Designing a nanobody against a GYD domain-containing protein

The target is a GYD domain-containing protein from Pseudomonadota, possibly one domain of a longer chain. The binder is a 113-residue nanobody, whose variable loops are called CDR1, CDR2 and CDR3.

Target sequence: MSYVTVSNWNLESWDDSMLGIAQDKFVPMIQALGATTVSMVRTGDLSMMVVTHYPDGETAKIAAEKISEIRSEAAAEFSMSLVSVQAGEVLASG

Starting binder: DVQLQASGGGSVQAGGSLRLSCVASQNISGAKYVGWYRQVPGSQRERVALIYRGKTYYAGSVEGRFTISRDNAKNSIYLQMNNLKPEDSAVYYCRAFLGQDYWGQGTQVTVSS

The target's site is mostly helical, comprising Asp16, Ser17, Met18, Gly20, Ile21, Gln23, Asp24, Lys25, Glu73, Ala76, Glu77 and Phe78, plus Asp15 in a loop. Numbering runs sequentially along each chain, without an antibody scheme. Every structure and every verdict on binding here is computed, not measured. Swaps are always in the binder, and each mutant is made from, and compared with, the best design so far.

1. Q: In CDR2, Tyr52 rests on target Gly20 and hydrogen-bonds to Asp24. In CDR3, Phe97 lies against target Asp24 and Lys25. Do you think tyrosine 52 to phenylalanine, with phenylalanine 97 to leucine, pushes predicted affinity up or down?
A: Far down. The mutant has no reliable modelled placement. Losing either the hydroxyl at 52 or the ring at 97 could be responsible.

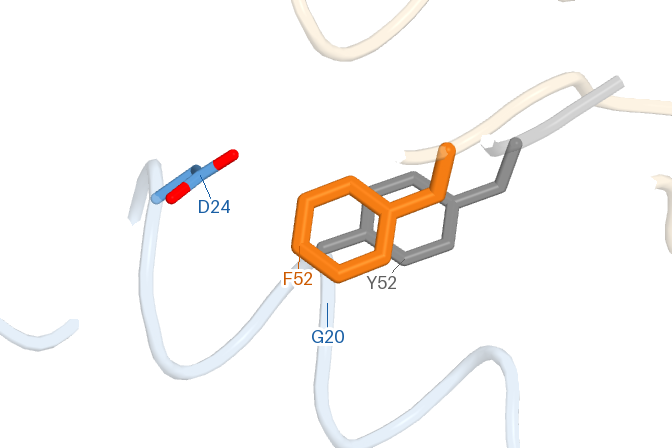
Tyrosine 52 to phenylalanine near target Gly20 and Asp24, with the old side chain gray, the new one orange and target residues blue. In every panel, a dashed line is a polar contact in that particular model; some don't hold up in repeat predictions, and the text doesn't count them.

2. Q: In CDR2, Leu50 grazes target Ser17 and Ile21, while Tyr57 covers target Asp15, Asp16 and Ser17 and hydrogen-bonds to Asp16. Is the target predicted to be bound less tightly after leucine 50 to tyrosine and tyrosine 57 to asparagine?
A: Yes, much less tightly. No convincing arrangement emerges. Crowding at 50 and lost surface at 57 are both plausible causes.

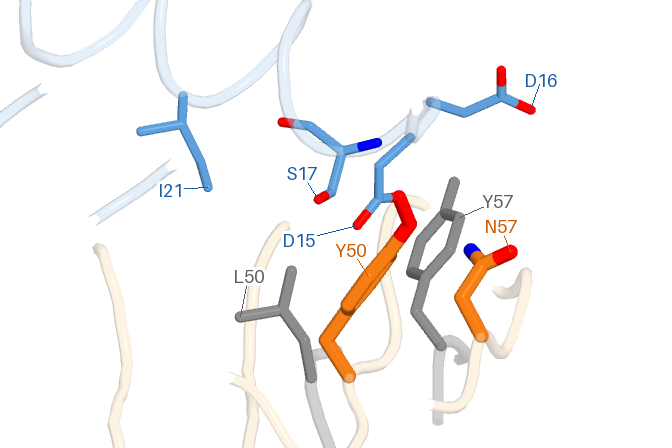
Leucine 50 to tyrosine and tyrosine 57 to asparagine, with target Asp15, Asp16, Ser17 and Ile21.

3. Q: Tyr33 in CDR1 leans on target Ile21, and Phe97 on target Asp24 and Lys25. If the binder carried tyrosine 33 to threonine and phenylalanine 97 to proline, would its modelled binding get stronger?
A: No, it would weaken instead. The binder sits differently, with Thr33 hydrogen-bonding to target Lys25 and Pro97 making no lasting contact. The new bond apparently cannot make up for the lost aromatic surface.

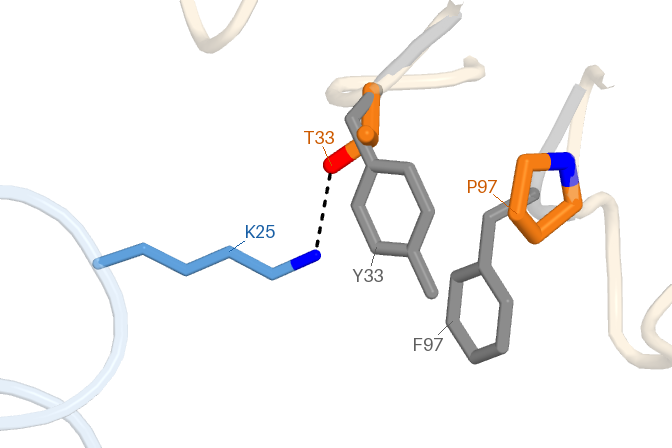
Tyrosine 33 to threonine and phenylalanine 97 to proline near target Lys25, with the old binder laid onto the new pose.

4. Q: Leu50 only brushes target Ser17 and Ile21. What does leucine 50 to tyrosine alone do to predicted affinity?
A: It lowers it sharply, leaving no trustworthy pose. There is probably too little room here for a large polar ring. This swap could account for mutant 2 by itself.

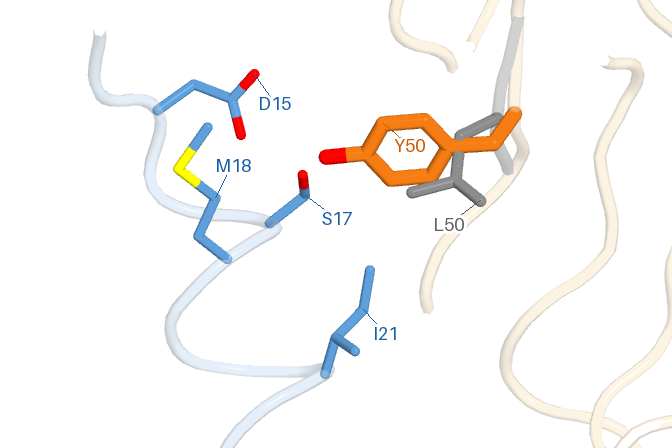
Leucine 50 to tyrosine, laid onto the earlier pose, with target Asp15, Ser17, Met18 and Ile21.

5. Q: Tyr57 spans target Asp15 to Ser17, and Phe97 meets target Asp24 and Lys25. With tyrosine 57 to asparagine and phenylalanine 97 to lysine, is the mutant a stronger or weaker predicted binder than the best design so far?
A: Far weaker, and its position is uncertain. Asparagine offers less surface than tyrosine, and Lys97 might repel target Lys25, but the effects cannot be separated.

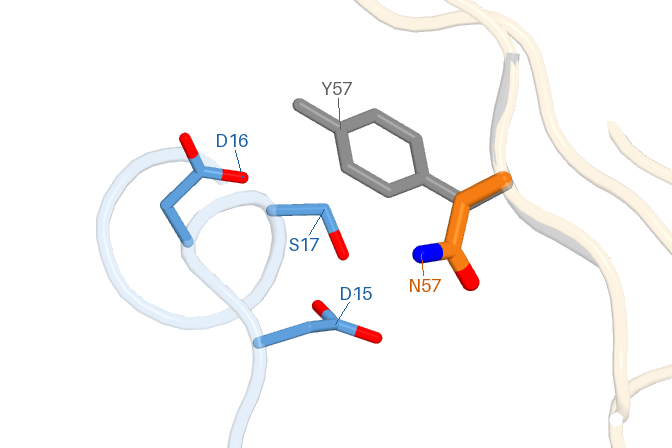
Tyrosine 57 to asparagine, laid onto the earlier pose, with target Asp15, Asp16 and Ser17.

6. Q: Leu50 lightly touches target Ser17 and Ile21. Asp101 in CDR3 forms a salt bridge with target Lys25, though it lies near the like-charged Glu73 and Glu77. Does predicted binding survive leucine 50 to isoleucine and aspartate 101 to serine intact?
A: No, it weakens greatly, with no dependable pose. Serine cannot form the salt bridge, although isoleucine's different branching may also matter.

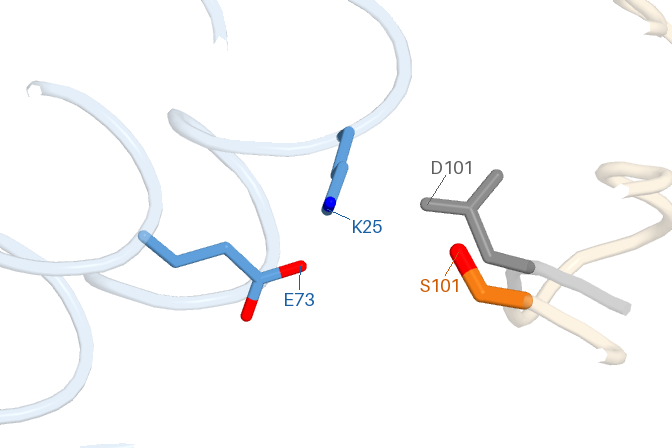
Aspartate 101 to serine, with target Lys25 and Glu73.

7. Q: Asp101 pairs with target Lys25, close to the acidic Glu73 and Glu77. Would you say aspartate 101 to tyrosine alone moves predicted affinity up or down?
A: Down. Tyr101 lies against Lys25, and the binder's Arg95 loses its salt bridge to target Glu77. Binder Tyr37 and Arg47 gain contact with Glu77, and Tyr52 with target Ile21, but these gains seem not to replace the lost charge pairs.

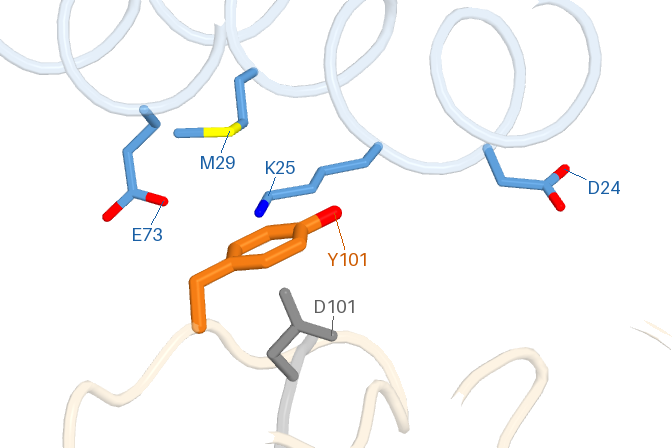
Aspartate 101 to tyrosine, with target Asp24, Lys25, Met29 and Glu73.

8. Q: Phe97 sits against target Asp24 and Lys25. Is the target expected to be bound less tightly after phenylalanine 97 to tyrosine?
A: No, about equally tightly. Tyr97 still rests on Lys25, though no longer on Asp24. Either ring probably suits the lysine's long hydrocarbon stem. The starting binder remains the best design so far.

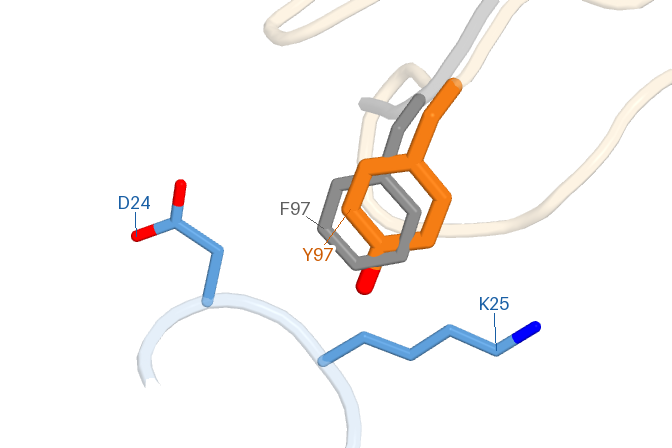
Phenylalanine 97 to tyrosine, with target Asp24 and Lys25.

9. Q: Tyr52 covers target Gly20 and hydrogen-bonds to Asp24. If the binder carried tyrosine 52 to tryptophan, would its predicted binding get stronger?
A: Yes, it would, and the swap is kept. Trp52 retains both interactions and reaches target Gln23. Binder Tyr33 now touches target Asp24, while framework Arg47 meets target Ile21 and hydrogen-bonds to the Glu77 backbone. Glycine has no side chain, which likely leaves room for a broad ring that can still donate a hydrogen bond.

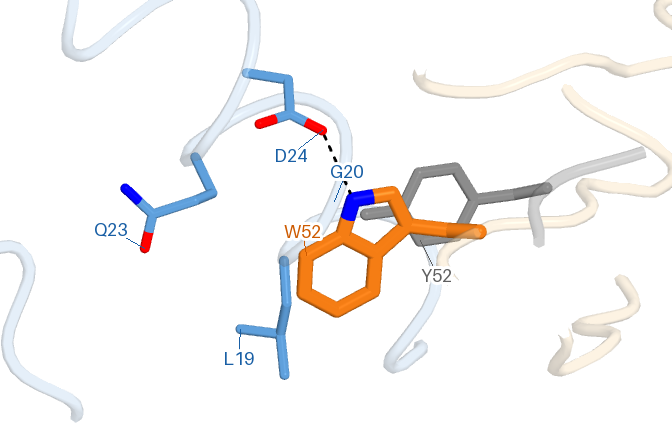
Tyrosine 52 to tryptophan, with target Leu19, Gly20, Gln23 and Asp24.

10. Q: Arg95 in CDR3 began with a salt bridge to target Glu77 but near the like-charged Lys25, which Phe97 touches. What does arginine 95 to asparagine, with phenylalanine 97 to tyrosine, do to predicted affinity?
A: It raises it, and both swaps join Trp52 in the best design so far. Asn95 has no persistent target contact, and Tyr97 rests on Lys25. Since Tyr97 alone made little difference earlier, relief of repulsion at 95 is a plausible reason, though that swap is never tested alone.

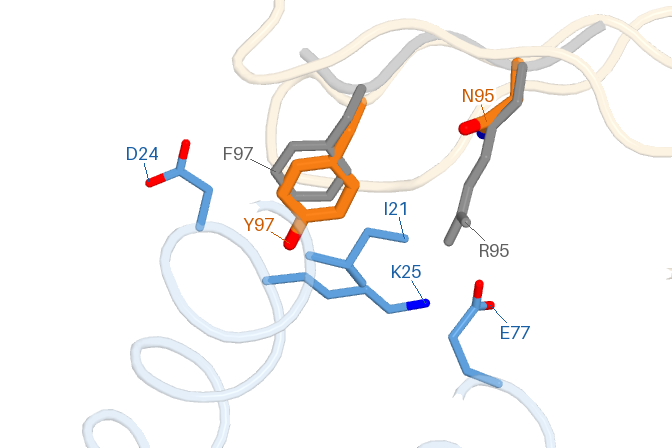
Arginine 95 to asparagine and phenylalanine 97 to tyrosine, with target Ile21, Asp24, Lys25 and Glu77.

11. Q: Trp52 lies over target Gly20 and Gln23 and hydrogen-bonds to Asp24. Does tryptophan 52 to arginine give a stronger or weaker predicted binder than the best design so far?
A: Stronger, so Arg52 is carried forward. It lies along Gly20 and Asp24 and forms a salt bridge with the latter. Arginine appears to keep the reach of the ring while adding a complementary charge.

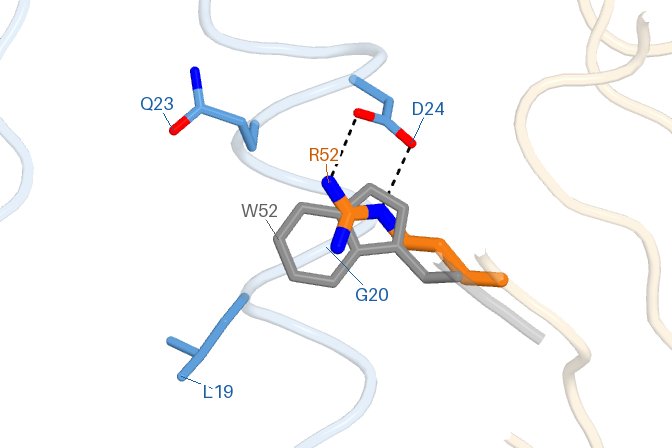
Tryptophan 52 to arginine, with target Leu19, Gly20, Gln23 and Asp24.

12. Q: Arg52 covers target Gly20 and pairs with Asp24. Does modelled binding survive arginine 52 to glycine intact?
A: No, it weakens drastically, and the mutant cannot be placed with confidence. Glycine supplies neither bulk nor charge, and it may also loosen CDR2.

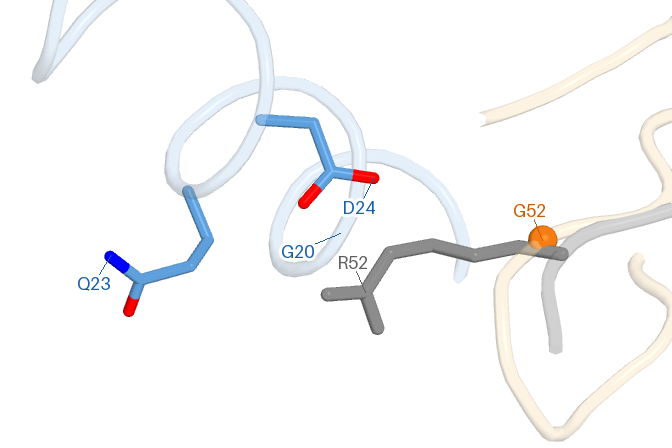
Arginine 52 to glycine, laid onto the earlier pose, with target Gly20, Gln23 and Asp24.

13. Q: Tyr33 contacts target Ile21 and Asp24, and Tyr97 contacts target Lys25. In your view, does tyrosine 33 to phenylalanine, with tyrosine 97 to phenylalanine, send predicted affinity up or down?
A: Down. Both rings keep the same partners, so the contacts do not explain the loss. The earlier tie at 97 casts suspicion on the hydroxyl at 33, but that tie came in a different background.

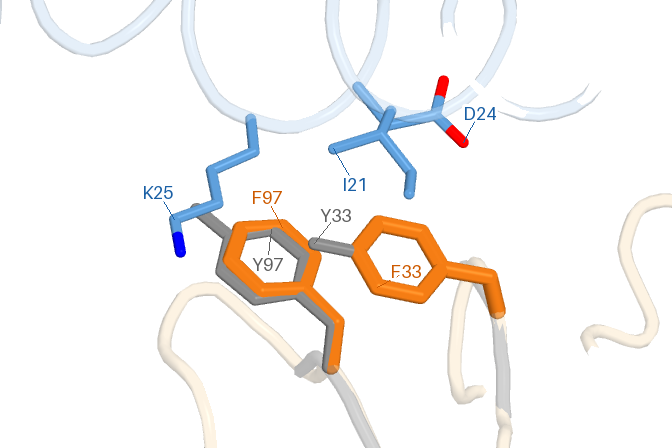
Tyrosine 33 and tyrosine 97 to phenylalanine, with target Ile21, Asp24 and Lys25.

14. Q: Asp101 holds its salt bridge with target Lys25, near the like-charged Glu73. Is the target predicted to be bound less tightly after aspartate 101 to threonine?
A: Yes, far less tightly. Thr101 hydrogen-bonds to Lys25, and other contacts shift. Binder Tyr33 trades target Asp24 for Glu77, Tyr37 loses its bond to Glu77, and Arg47 leaves target Ile21. Binder Lys55 and Tyr57 gain target Asp16 and Asp15, respectively. A neutral group seems a poor substitute for the charge at 101.

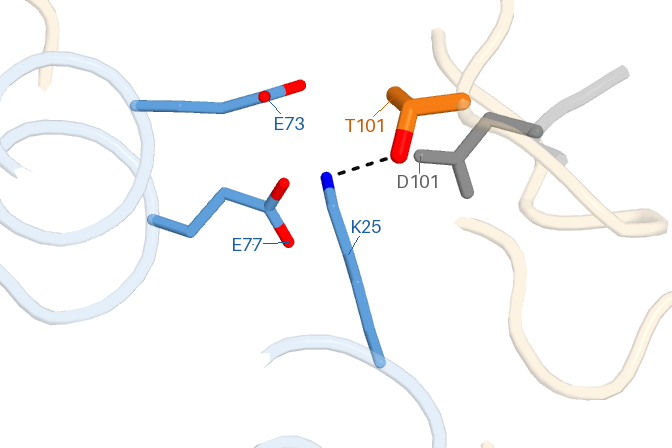
Aspartate 101 to threonine, with target Lys25, Glu73 and Glu77.

15. Q: Leu50 now sits snugly against target Ser17 and Ile21, and Tyr97 against target Lys25. If the binder carried leucine 50 to tyrosine and tyrosine 97 to lysine, would its computed binding get stronger?
A: No, it would weaken greatly, with no credible pose. Tyr50 alone had this effect earlier, so the mutant says little about Lys97.

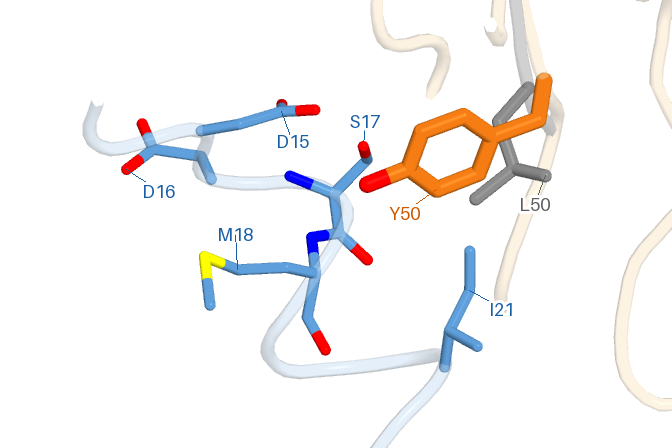
Leucine 50 to tyrosine, laid onto the earlier pose, with target Asp15, Asp16, Ser17, Met18 and Ile21.

16. Q: Arg52 stretches across target Gly20 to its salt bridge with Asp24. What does arginine 52 to serine do to predicted affinity?
A: It lowers it. Ser52 scarcely reaches either residue. The binder's neighbouring Arg53 takes up a salt bridge with Asp24, which may explain why the loss is milder than with glycine.

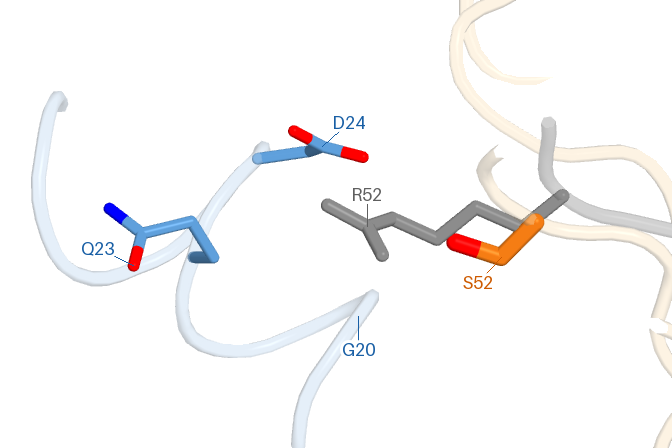
Arginine 52 to serine, with target Gly20, Gln23 and Asp24.

17. Q: Tyr33 presses on target Ile21 and Asp24. Does tyrosine 33 to leucine give a stronger or weaker predicted binder than the best design so far?
A: Weaker. Leu33 touches the same residues, and binder Arg53 gains a salt bridge with Asp24, so the contacts offer no clear reason. Tyrosine's combination of ring and hydroxyl may fit this partly polar patch better.

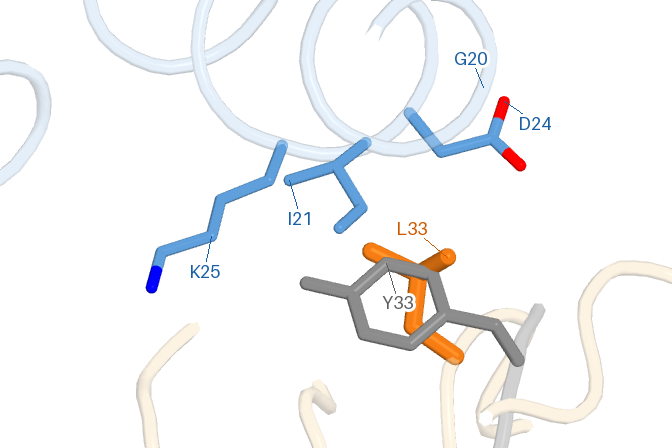
Tyrosine 33 to leucine, with target Gly20, Ile21, Asp24 and Lys25.

The best design overall is mutant 11, carrying Arg52, Asn95 and Tyr97. It is predicted to bind far better than the starting binder, with a confidently modelled interface.

Final binder: DVQLQASGGGSVQAGGSLRLSCVASQNISGAKYVGWYRQVPGSQRERVALIRRGKTYYAGSVEGRFTISRDNAKNSIYLQMNNLKPEDSAVYYCNAYLGQDYWGQGTQVTVSS

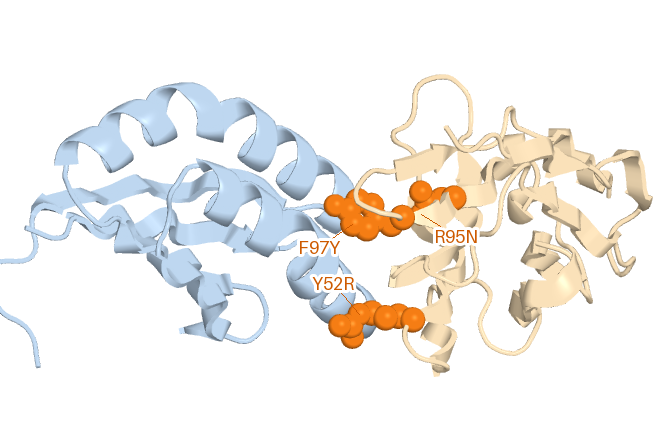
The final complex, with the target pale blue, the binder pale orange and side chains that differ from the start as orange spheres.

For this target, the predictions favor complementary charges at the neighbouring Asp24 and Lys25. Binder position 52 does best with a long side chain that covers Gly20 and donates a hydrogen bond to Asp24, ideally arginine, while 101 favors aspartate opposite Lys25. Around these, they favor tyrosine at 33 against target Ile21 and Asp24, leucine at 50 against Ser17 and Ile21, and an aromatic ring at 97 against Lys25. Neutral asparagine at 95 is favored in combination with Tyr97.

Other binder contacts are retained without being tested individually: Lys32 with target Asp24, Tyr57 with Asp16 and Ser17, framework Tyr37 with Glu77, and framework Arg47 with Asp15, Ser17, Ile21 and Glu77. The predictions argue against small residues at 52, tyrosine at 50, neutral replacements at 101, giving up Tyr33 and, more tentatively, positive charge near target Lys25.